Stepwise editing of a nanobody against a pyridoxamine 5'-phosphate oxidase family protein

The target is a pyridoxamine 5'-phosphate oxidase family protein with the sequence: MTTTPMPVLEELSAAEALRLMAGVPVGRVVFTEGALPAIRPVHFVLDDGGIVFRIVGAQRLADGLHNTVVAFQTDEYQADRGDGWTVTATGHATRITDQDEIARLARQLPLPWSDRGHMFRIEPELVTGRRLTR

The starting nanobody, numbered sequentially rather than by an antibody scheme, is: QVQLVESGGGLVQAGGSLRLSCVVSGSIKSVIFQGWYRQAPGKQRELVAAITGRGRTYYVDSVKGRFTISKDNAKKTVYLQMNSLKPEDTADYFCNLLSINGEFYDVWGQGTQVTVSS

Here is the predicted structure of the unmutated complex.
Amino acid sequence: MTTTPMPVLEELSAAEALRLMAGVPVGRVVFTEGALPAIRPVHFVLDDGGIVFRIVGAQRLADGLHNTVVAFQTDEYQADRGDGWTVTATGHATRITDQDEIARLARQLPLPWSDRGHMFRIEPELVTGRRLTR
Amino acid sequence: QVQLVESGGGLVQAGGSLRLSCVVSGSIKSVIFQGWYRQAPGKQRELVAAITGRGRTYYVDSVKGRFTISKDNAKKTVYLQMNSLKPEDTADYFCNLLSINGEFYDVWGQGTQVTVSS
Repeated sequence: MTTTPMPVLEELSAAEALRLMAGVPVGRVVFTEGALPAIRPVHFVLDDGGIVFRIVGAQRLADGLHNTVVAFQTDEYQADRGDGWTVTATGHATRITDQDEIARLARQLPLPWSDRGHMFRIEPELVTGRRLTR
Repeated sequence: QVQLVESGGGLVQAGGSLRLSCVVSGSIKSVIFQGWYRQAPGKQRELVAAITGRGRTYYVDSVKGRFTISKDNAKKTVYLQMNSLKPEDTADYFCNLLSINGEFYDVWGQGTQVTVSS
């Protein structure tokens, strides 16, 4: 008879959390829209430690997100092994408008870019996370 | 090819100070962070301090107010100023760089020993 070792739940440092985020291509932007919480899955990259993503929507959406506090969540779970991690970053989202920066960053994003998206950067002012390890 | 070389470790009495340096060789374009980790005998490696490419710093609670991470981009060097050293700070200290330079790089130095005597 064998027993599976109990996984160790540990809180992640900000640096460990950023390292884990760098290894996945998709996260979720969490923000307020019309007094309700909204969640958008987006492809993203880390650039100089900032979270860069595109979000499709009307200009009003982009104007409403600029200089607001948002959350950004990433994770990876292996349910069959009972291990994984989750990371949440919280910080101000600012629109990227410099065309050279947009072109440089667009080449790093894995999905085809349409001309209709707005590019944003989240400064990760608070970074938290947890890891289950065996 | 990116390499990291640490220096500045040594033996110091409790209450003393040391400054660790980490020199980066090679070309890097987008730095996610540079960090200092430490590992005491029989313990897991732990973060001490990190600085992002945009300059935001993070510290483990046990070193806040005593340690300062900084960088000099012209010299491609990251520093860890360690003040008010305690015997508990005794460990091997490792520099780390996480960057994207067309490819993903997670690079570690060889380490430098810090020993704090009481």

All structures and binding outcomes described here are computed predictions, and none has been measured experimentally.

1. The edit Y58F, in CDR2, gives a predicted loss against the starting design, which is the first reference and remains so. Binder Tyr58 rests against target Ala14 and Leu18 and hydrogen-bonds to the backbone of Pro124. Phenylalanine keeps the ring but lacks the hydroxyl, and the variant cannot be placed on the target with confidence. The hydrogen bond therefore appears to help anchor CDR2.

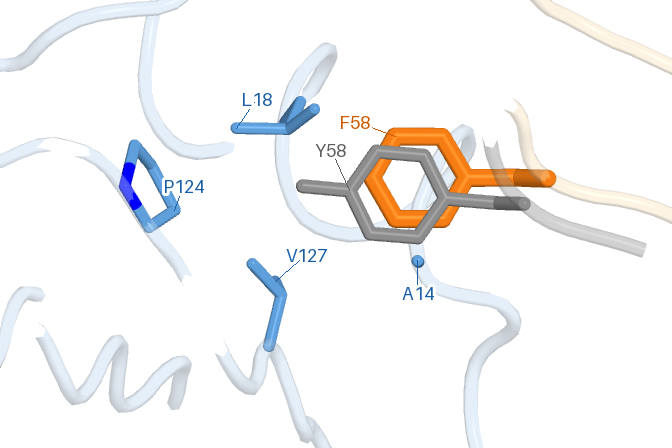
Y58F beside target Ala14, Leu18, Pro124 and Val127, with the old side chain in gray, the new one in orange and target residues in blue. Dashes in these pictures mark polar contacts in a single prediction; the text follows the consensus of the predictions, so the two can differ.

2. A large predicted loss follows S30E in CDR1, and the edit is dropped. Binder Ser30 hydrogen-bonds to target Asp47 and to the backbone of Asp48, whereas the glutamate variant has no reliable binding pose. Glutamate probably suits this acidic spot poorly because it brings a negative charge and its side chain cannot donate a hydrogen bond.

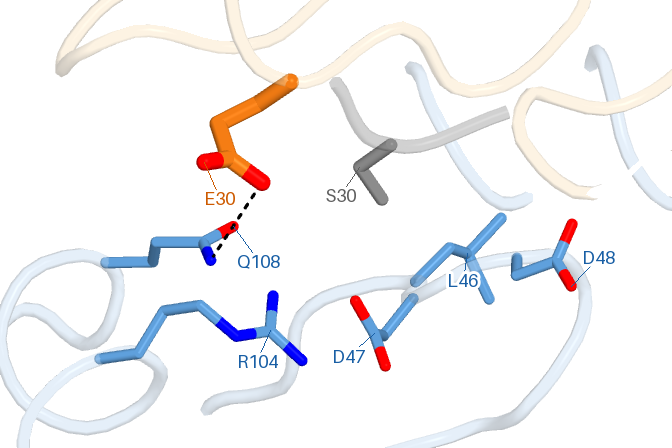
S30E with target Leu46, Asp47, Asp48, Arg104 and Gln108.

3. In CDR3, L98F produces a large predicted gain and becomes the reference. Binder Leu98 lies against target Arg19, while Phe98 also reaches Ala22 on the same helix. The broad, flat ring plausibly covers this helical face more completely. CDR1 adjusts too: binder Ser30 exchanges its hydrogen bond to target Asp47 for one to Asp48, and binder Val31 loses its backbone-to-backbone bond with that same Asp48.

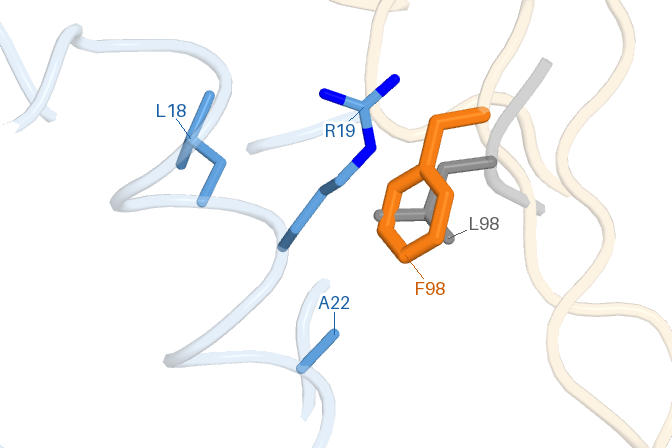
L98F against target Leu18, Arg19 and Ala22.

4. Combining F33Y in CDR1 with F98V and I100V in CDR3 causes a large predicted loss. In the reference, which is kept, binder Phe33 covers target Ala15, Leu18 and Arg19, binder Phe98 meets Arg19 and Ala22, and binder Ile100 only grazes Ala22. No dependable complex emerges for the variant. Removing the ring at 98 or burying a hydroxyl at 33 could each be costly, but the step does not separate the edits.

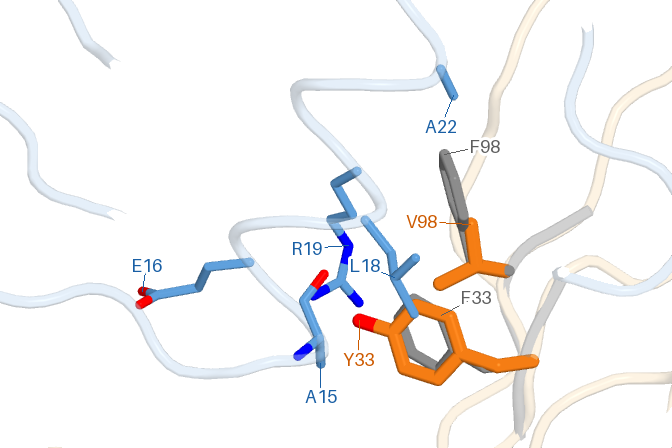
F33Y and F98V laid onto the earlier design's pose, near target Ala15, Leu18, Arg19 and Ala22.

5. G53R in CDR2 and F98I in CDR3 together bring a large predicted loss and are discarded. Binder Gly53 pairs its backbone with that of target Asp48, a close approach that may leave no room for arginine. Isoleucine, meanwhile, removes the ring lying over target Arg19 and Ala22. The variant's placement is uncertain, and either edit could be responsible.

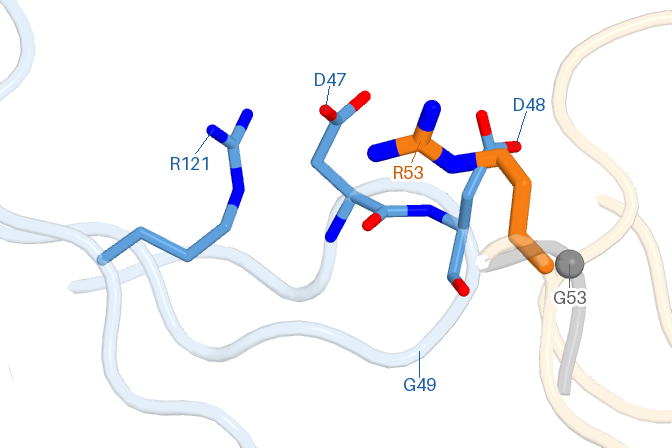
G53R laid onto the earlier design's pose, near target Asp47, Asp48, Gly49 and Arg121.

6. The edits I28V and V31I in CDR1, with R56I in CDR2, yield a predicted gain, and all are carried forward. In the reference, binder Arg56 leans only on target Glu125, whereas Ile56 spans Glu123, Pro124 and Glu125. A compact hydrophobic side chain may fit the proline ring and the glutamates' methylene groups well, although its contribution is not isolated. Binder residue 28 still makes no lasting contact, and residue 31 keeps its backbone hydrogen bond to target Asp48. Elsewhere, binder Tyr58 gains packing against target Leu18, while Ser30 loses a hydrogen bond to target Asp48 and Thr52 loosens from target Gly49.

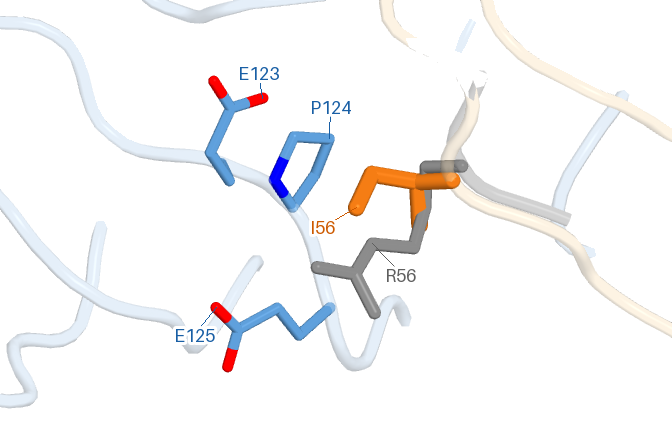
R56I alongside target Glu123, Pro124 and Glu125.

7. With S30N and I32V, both in CDR1, the result is a predicted gain and a new reference. Binder Ser30 hydrogen-bonds to the backbone of target Asp48, and Asn30 reaches the backbones of both Leu46 and Asp48. Binder Val32 sits against target Leu46 just as isoleucine does. The longer reach of the asparagine amide is the more evident explanation, though the two edits are tested only as a pair here.

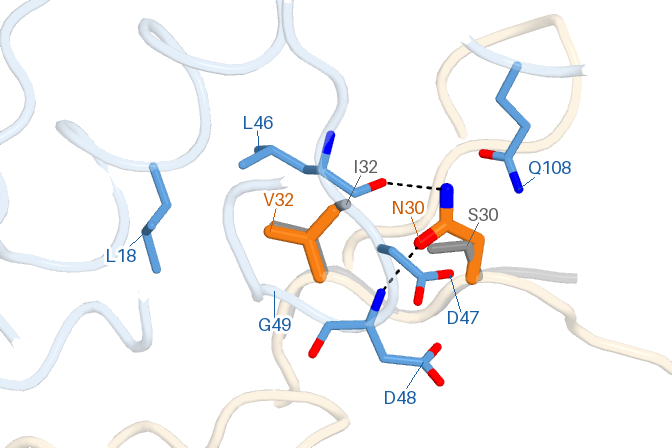
S30N and I32V near target Leu18, Leu46, Asp47, Asp48 and Gly49.

8. The CDR3 pair F104L and Y105I leaves predicted binding about the same, so the reference stands. Binder Phe104 lies over target Ala22 and Gly23, while Leu104 merely brushes Ala22. Neither residue at binder position 105 engages the target consistently. The packing of Phe104 seems dispensable, a reminder that a visible contact need not contribute much.

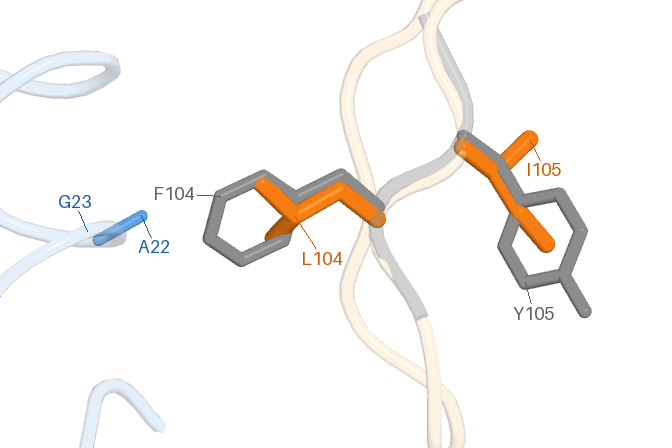
F104L and Y105I with target Ala22 and Gly23.

9. T52S in CDR2 makes no appreciable difference to the prediction and is not adopted. Binder Thr52 has only glancing contact with target Leu18, Asp48 and Gly49, and serine still skims the latter two. The methyl group that distinguishes threonine from serine apparently does little here.

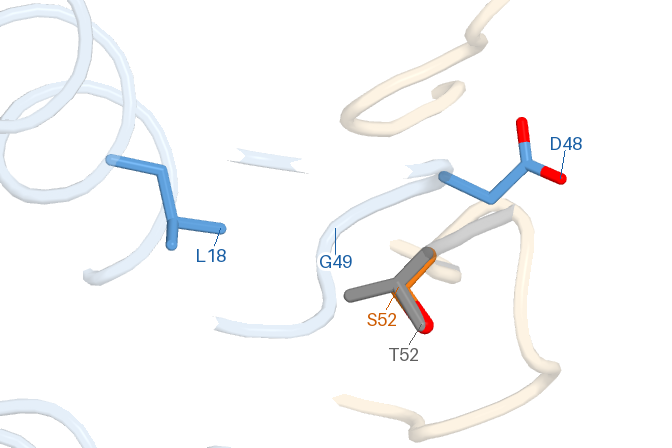
T52S near target Leu18, Asp48 and Gly49.

10. Predicted binding is essentially unchanged by R54G in CDR2, and the reference is retained. Binder Arg54 lies against target Asp48, Arg121 and Glu123, forming a salt bridge with Glu123 while sitting close to the positive charge of Arg121. Glycine preserves only the backbone-to-backbone hydrogen bond with Asp48. Attraction and repulsion may roughly cancel for arginine, leaving the main chain as the useful part of this residue.

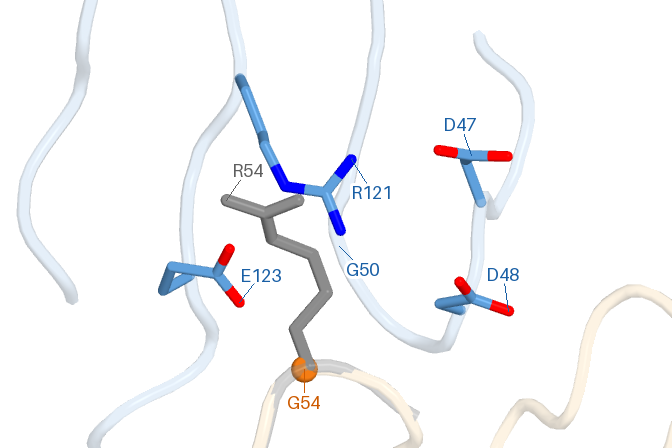
R54G among target Asp47, Asp48, Gly50, Arg121 and Glu123.

11. Introducing I31Y in CDR1 with I56V and Y58P in CDR2 leads to a large predicted loss, and none is kept. In the reference, binder Ile31 bonds through its backbone to target Asp48, and Ile56 covers target Glu123 to Glu125. Binder Tyr58 contacts target Ala14, Leu18 and Val127 and bonds to the Pro124 backbone. The variant finds no well-defined pose. Proline removes both ring and hydroxyl and constrains the main chain, making it a likely cause in view of step 1, but the other edits may share the cost.

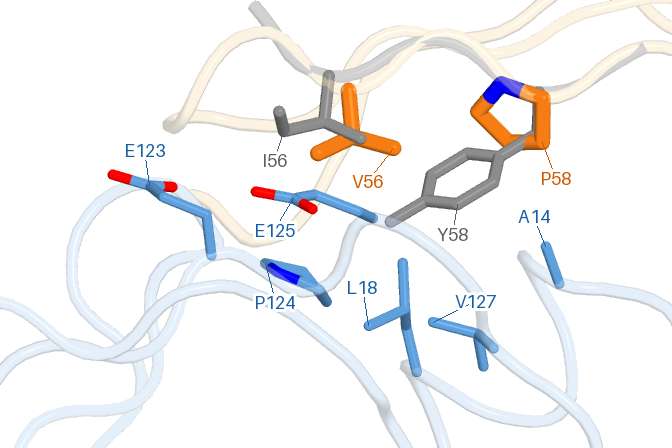
Y58P and I56V laid onto the earlier design's pose, near target Ala14, Leu18, Glu123 to Glu125 and Val127.

12. V32G and F33L in CDR1 register a predicted loss and are set aside. Binder Gly32 gives up valine's contact with target Leu46 and only skims Asp48 and Gly49. Binder Leu33 keeps target Ala15 and Leu18 but, unlike phenylalanine, misses Arg19. Binder Ile100 settles against target Ala22 and Leu46, which seemingly fails to make up for the thinner hydrophobic surface of CDR1.

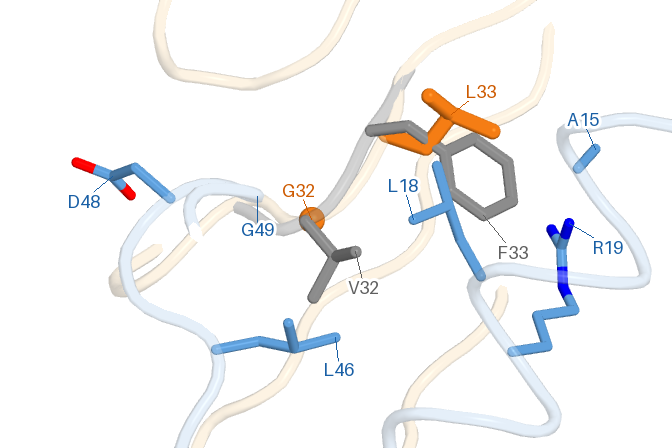
F33L and V32G with target Ala15, Leu18, Arg19, Leu46, Asp48 and Gly49.

13. The CDR2 edit I56L is predicted to be roughly neutral, and isoleucine stays. Leucine covers the same target residues, Glu123, Pro124 and Glu125, although binder Tyr58 loses its packing against target Leu18. This patch appears to accept an aliphatic side chain of this size with either branching pattern.

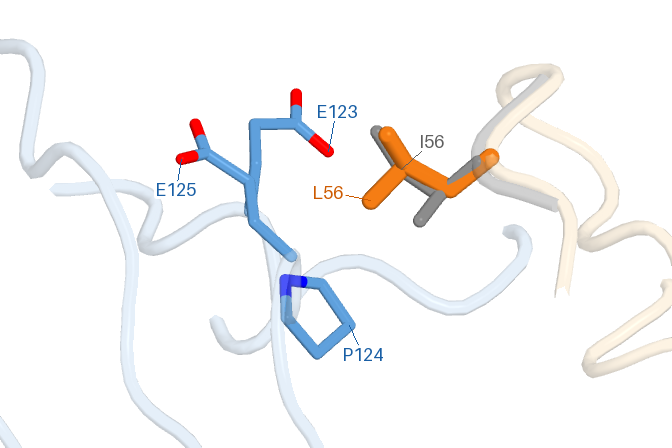
I56L alongside target Glu123, Pro124 and Glu125.

14. Pairing G53Y in CDR2 with D106W in CDR3 results in a large predicted loss, leaving the reference in place. Tryptophan removes the salt bridge from binder Asp106 to target Arg19, and tyrosine adds bulk where binder Gly53 meets the backbone of target Asp48. The modelled complex is too uncertain to show new contacts. Crowding at 53 would agree with step 5, but neither step tests that position alone.

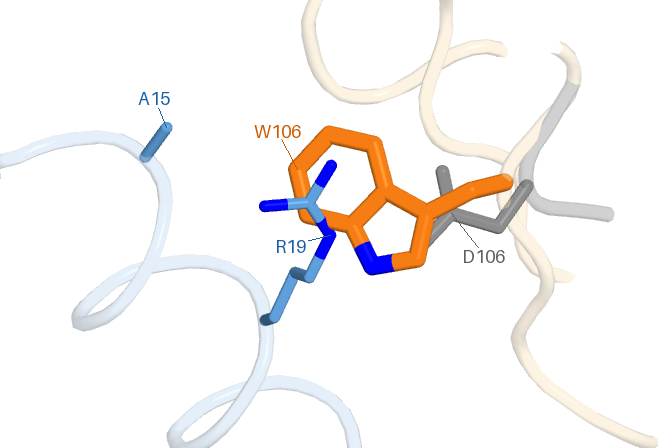
D106W laid onto the earlier design's pose, near target Ala15 and Arg19.

15. V32I in CDR1 and F104L in CDR3 give neither a predicted gain nor a loss, and the reference holds. Binder Ile32 contacts target Leu46 as valine does, while Leu104 again lets go of target Gly23 and scarcely reaches Ala22. Read with step 8, this suggests that valine and isoleucine are interchangeable at 32, and points to Asn30 as the likelier source of the gain in step 7.

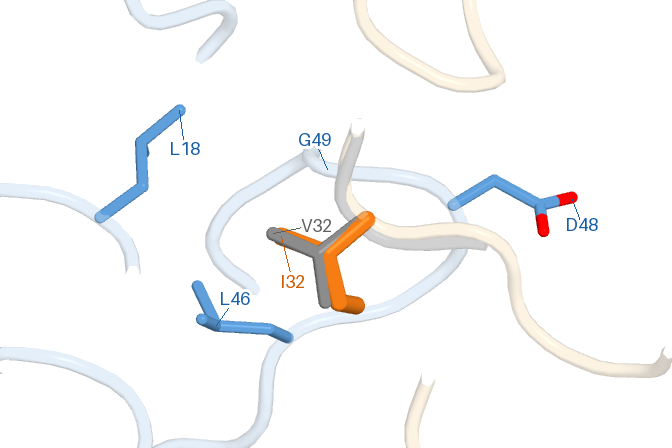
V32I near target Leu18, Leu46, Asp48 and Gly49.

16. Together, N30G and V32L in CDR1 and I100L in CDR3 incur a predicted loss and are not retained. Binder Gly30 loses asparagine's hydrogen bonds to the backbones of target Leu46 and Asp48. Binder Leu32 still meets target Leu46, and residue 100 remains marginal. Other contacts also disappear: the bond from binder Ile31 to target Asp48, and the packing of binder Phe98 and Phe104 against target Ala22 and Gly23, respectively. Losing the anchor at 30 may loosen the wider interface, although the leucines could contribute.

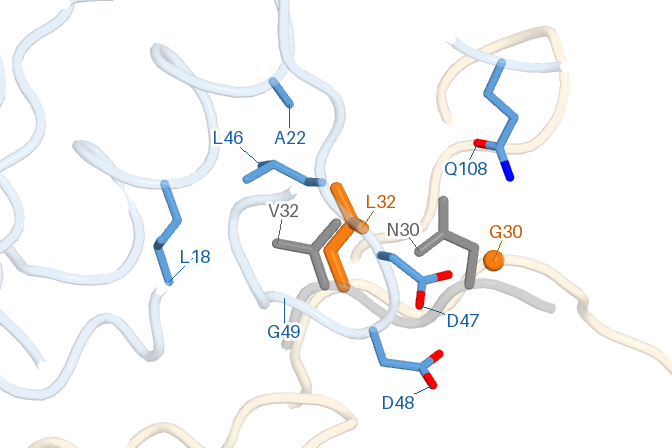
V32L and N30G with target Leu18, Ala22, Leu46 to Gly49 and Gln108.

17. For N30L in CDR1 with I56L in CDR2, the predicted loss is large, and the reference is unchanged. Binder Leu56 behaves as in step 13, covering target Glu123 to Glu125 while binder Tyr58 releases target Leu18. Since that edit alone is neutral, the loss points to N30L. Leucine resembles asparagine in size but its side chain cannot hydrogen-bond to the target backbone, and it only grazes target Asp47, Asp48, Arg104 and Gln108. New packing of binder Ile100 against target Ala22 does not compensate.

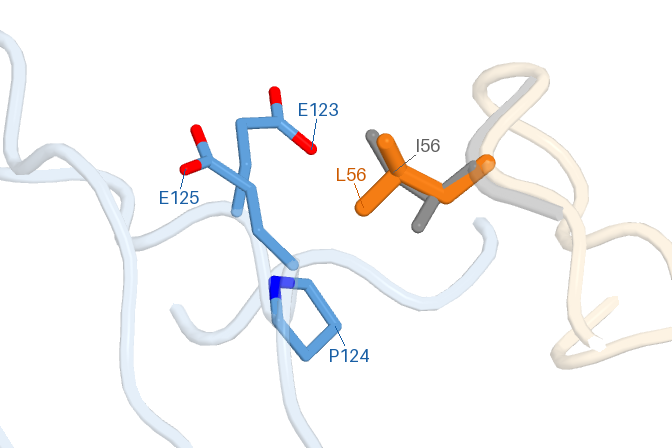
I56L with target Glu123, Pro124 and Glu125.

18. F33S, R54Y and F104S, one edit in each CDR, produce a large predicted loss and are rejected. Binder Ser33 keeps target Ala15 but loses Leu18 and Arg19, and Ser104 has no lasting contact. Binder Tyr54 spreads over target Asp48 to Gly50, Glu123 and Pro124, without the former backbone bond or salt bridge. Binder Asn30 and Val32 pick up contacts, but framework Tyr37 loses its hydrogen bond to target Arg19, and framework Leu47 leaves target Ser13 and Ala15. Because positions 54 and 104 tolerate other edits, the missing Phe33 ring is the leading suspect, though this is not established.

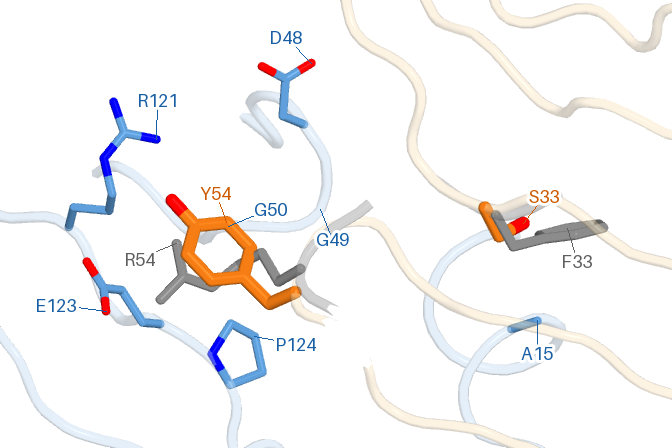
R54Y and F33S, with the old binder laid onto the new pose, near target Ala15, Asp48 to Gly50, Arg121, Glu123 and Pro124.

The best design overall is the reference established in step 7, which carries I28V, S30N, V31I, I32V, R56I and L98F. It shows a large predicted gain over the starting nanobody, and its interface is modelled with confidence.

Its sequence is: QVQLVESGGGLVQAGGSLRLSCVVSGSVKNIVFQGWYRQAPGKQRELVAAITGRGITYYVDSVKGRFTISKDNAKKTVYLQMNSLKPEDTADYFCNLFSINGEFYDVWGQGTQVTVSS

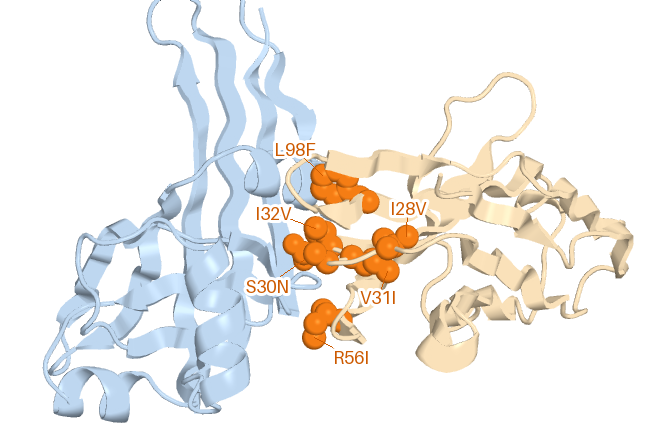
The whole final complex, with the target in pale blue, the binder in pale orange and the side chains that differ from the start as orange spheres.

On the target helix running from Ala14 to Gly23, the predictions favor aromatic cover. Phenylalanine at binder position 98 has the clearest support, and every variant that replaces Phe33 also fares worse, though always alongside other edits. Both rings lie against target Arg19, whose polar end is held by binder Tyr37, Asn96 and Asp106. These partners seem worth preserving, although none is tested alone.

Along target Leu46 to Asp48, the predictions favor hydrogen bonding that involves the backbone. Binder position 30 calls for a neutral polar side chain, with asparagine apparently the best of those tried. Valine or isoleucine serves at 32, and glycine is the safest choice at 53. Around target Pro124, the preferred binder residues are isoleucine or leucine at 56 and tyrosine, with its hydroxyl, at 58.

The predictions argue against an acidic or hydrophobic residue at binder position 30, removal of the hydroxyl at 58, smaller side chains at 33 or 98 and, less certainly, bulk at 53. Binder positions 52, 54, 104 and 105 each accept a smaller residue with little predicted change, and so appear to offer the most freedom.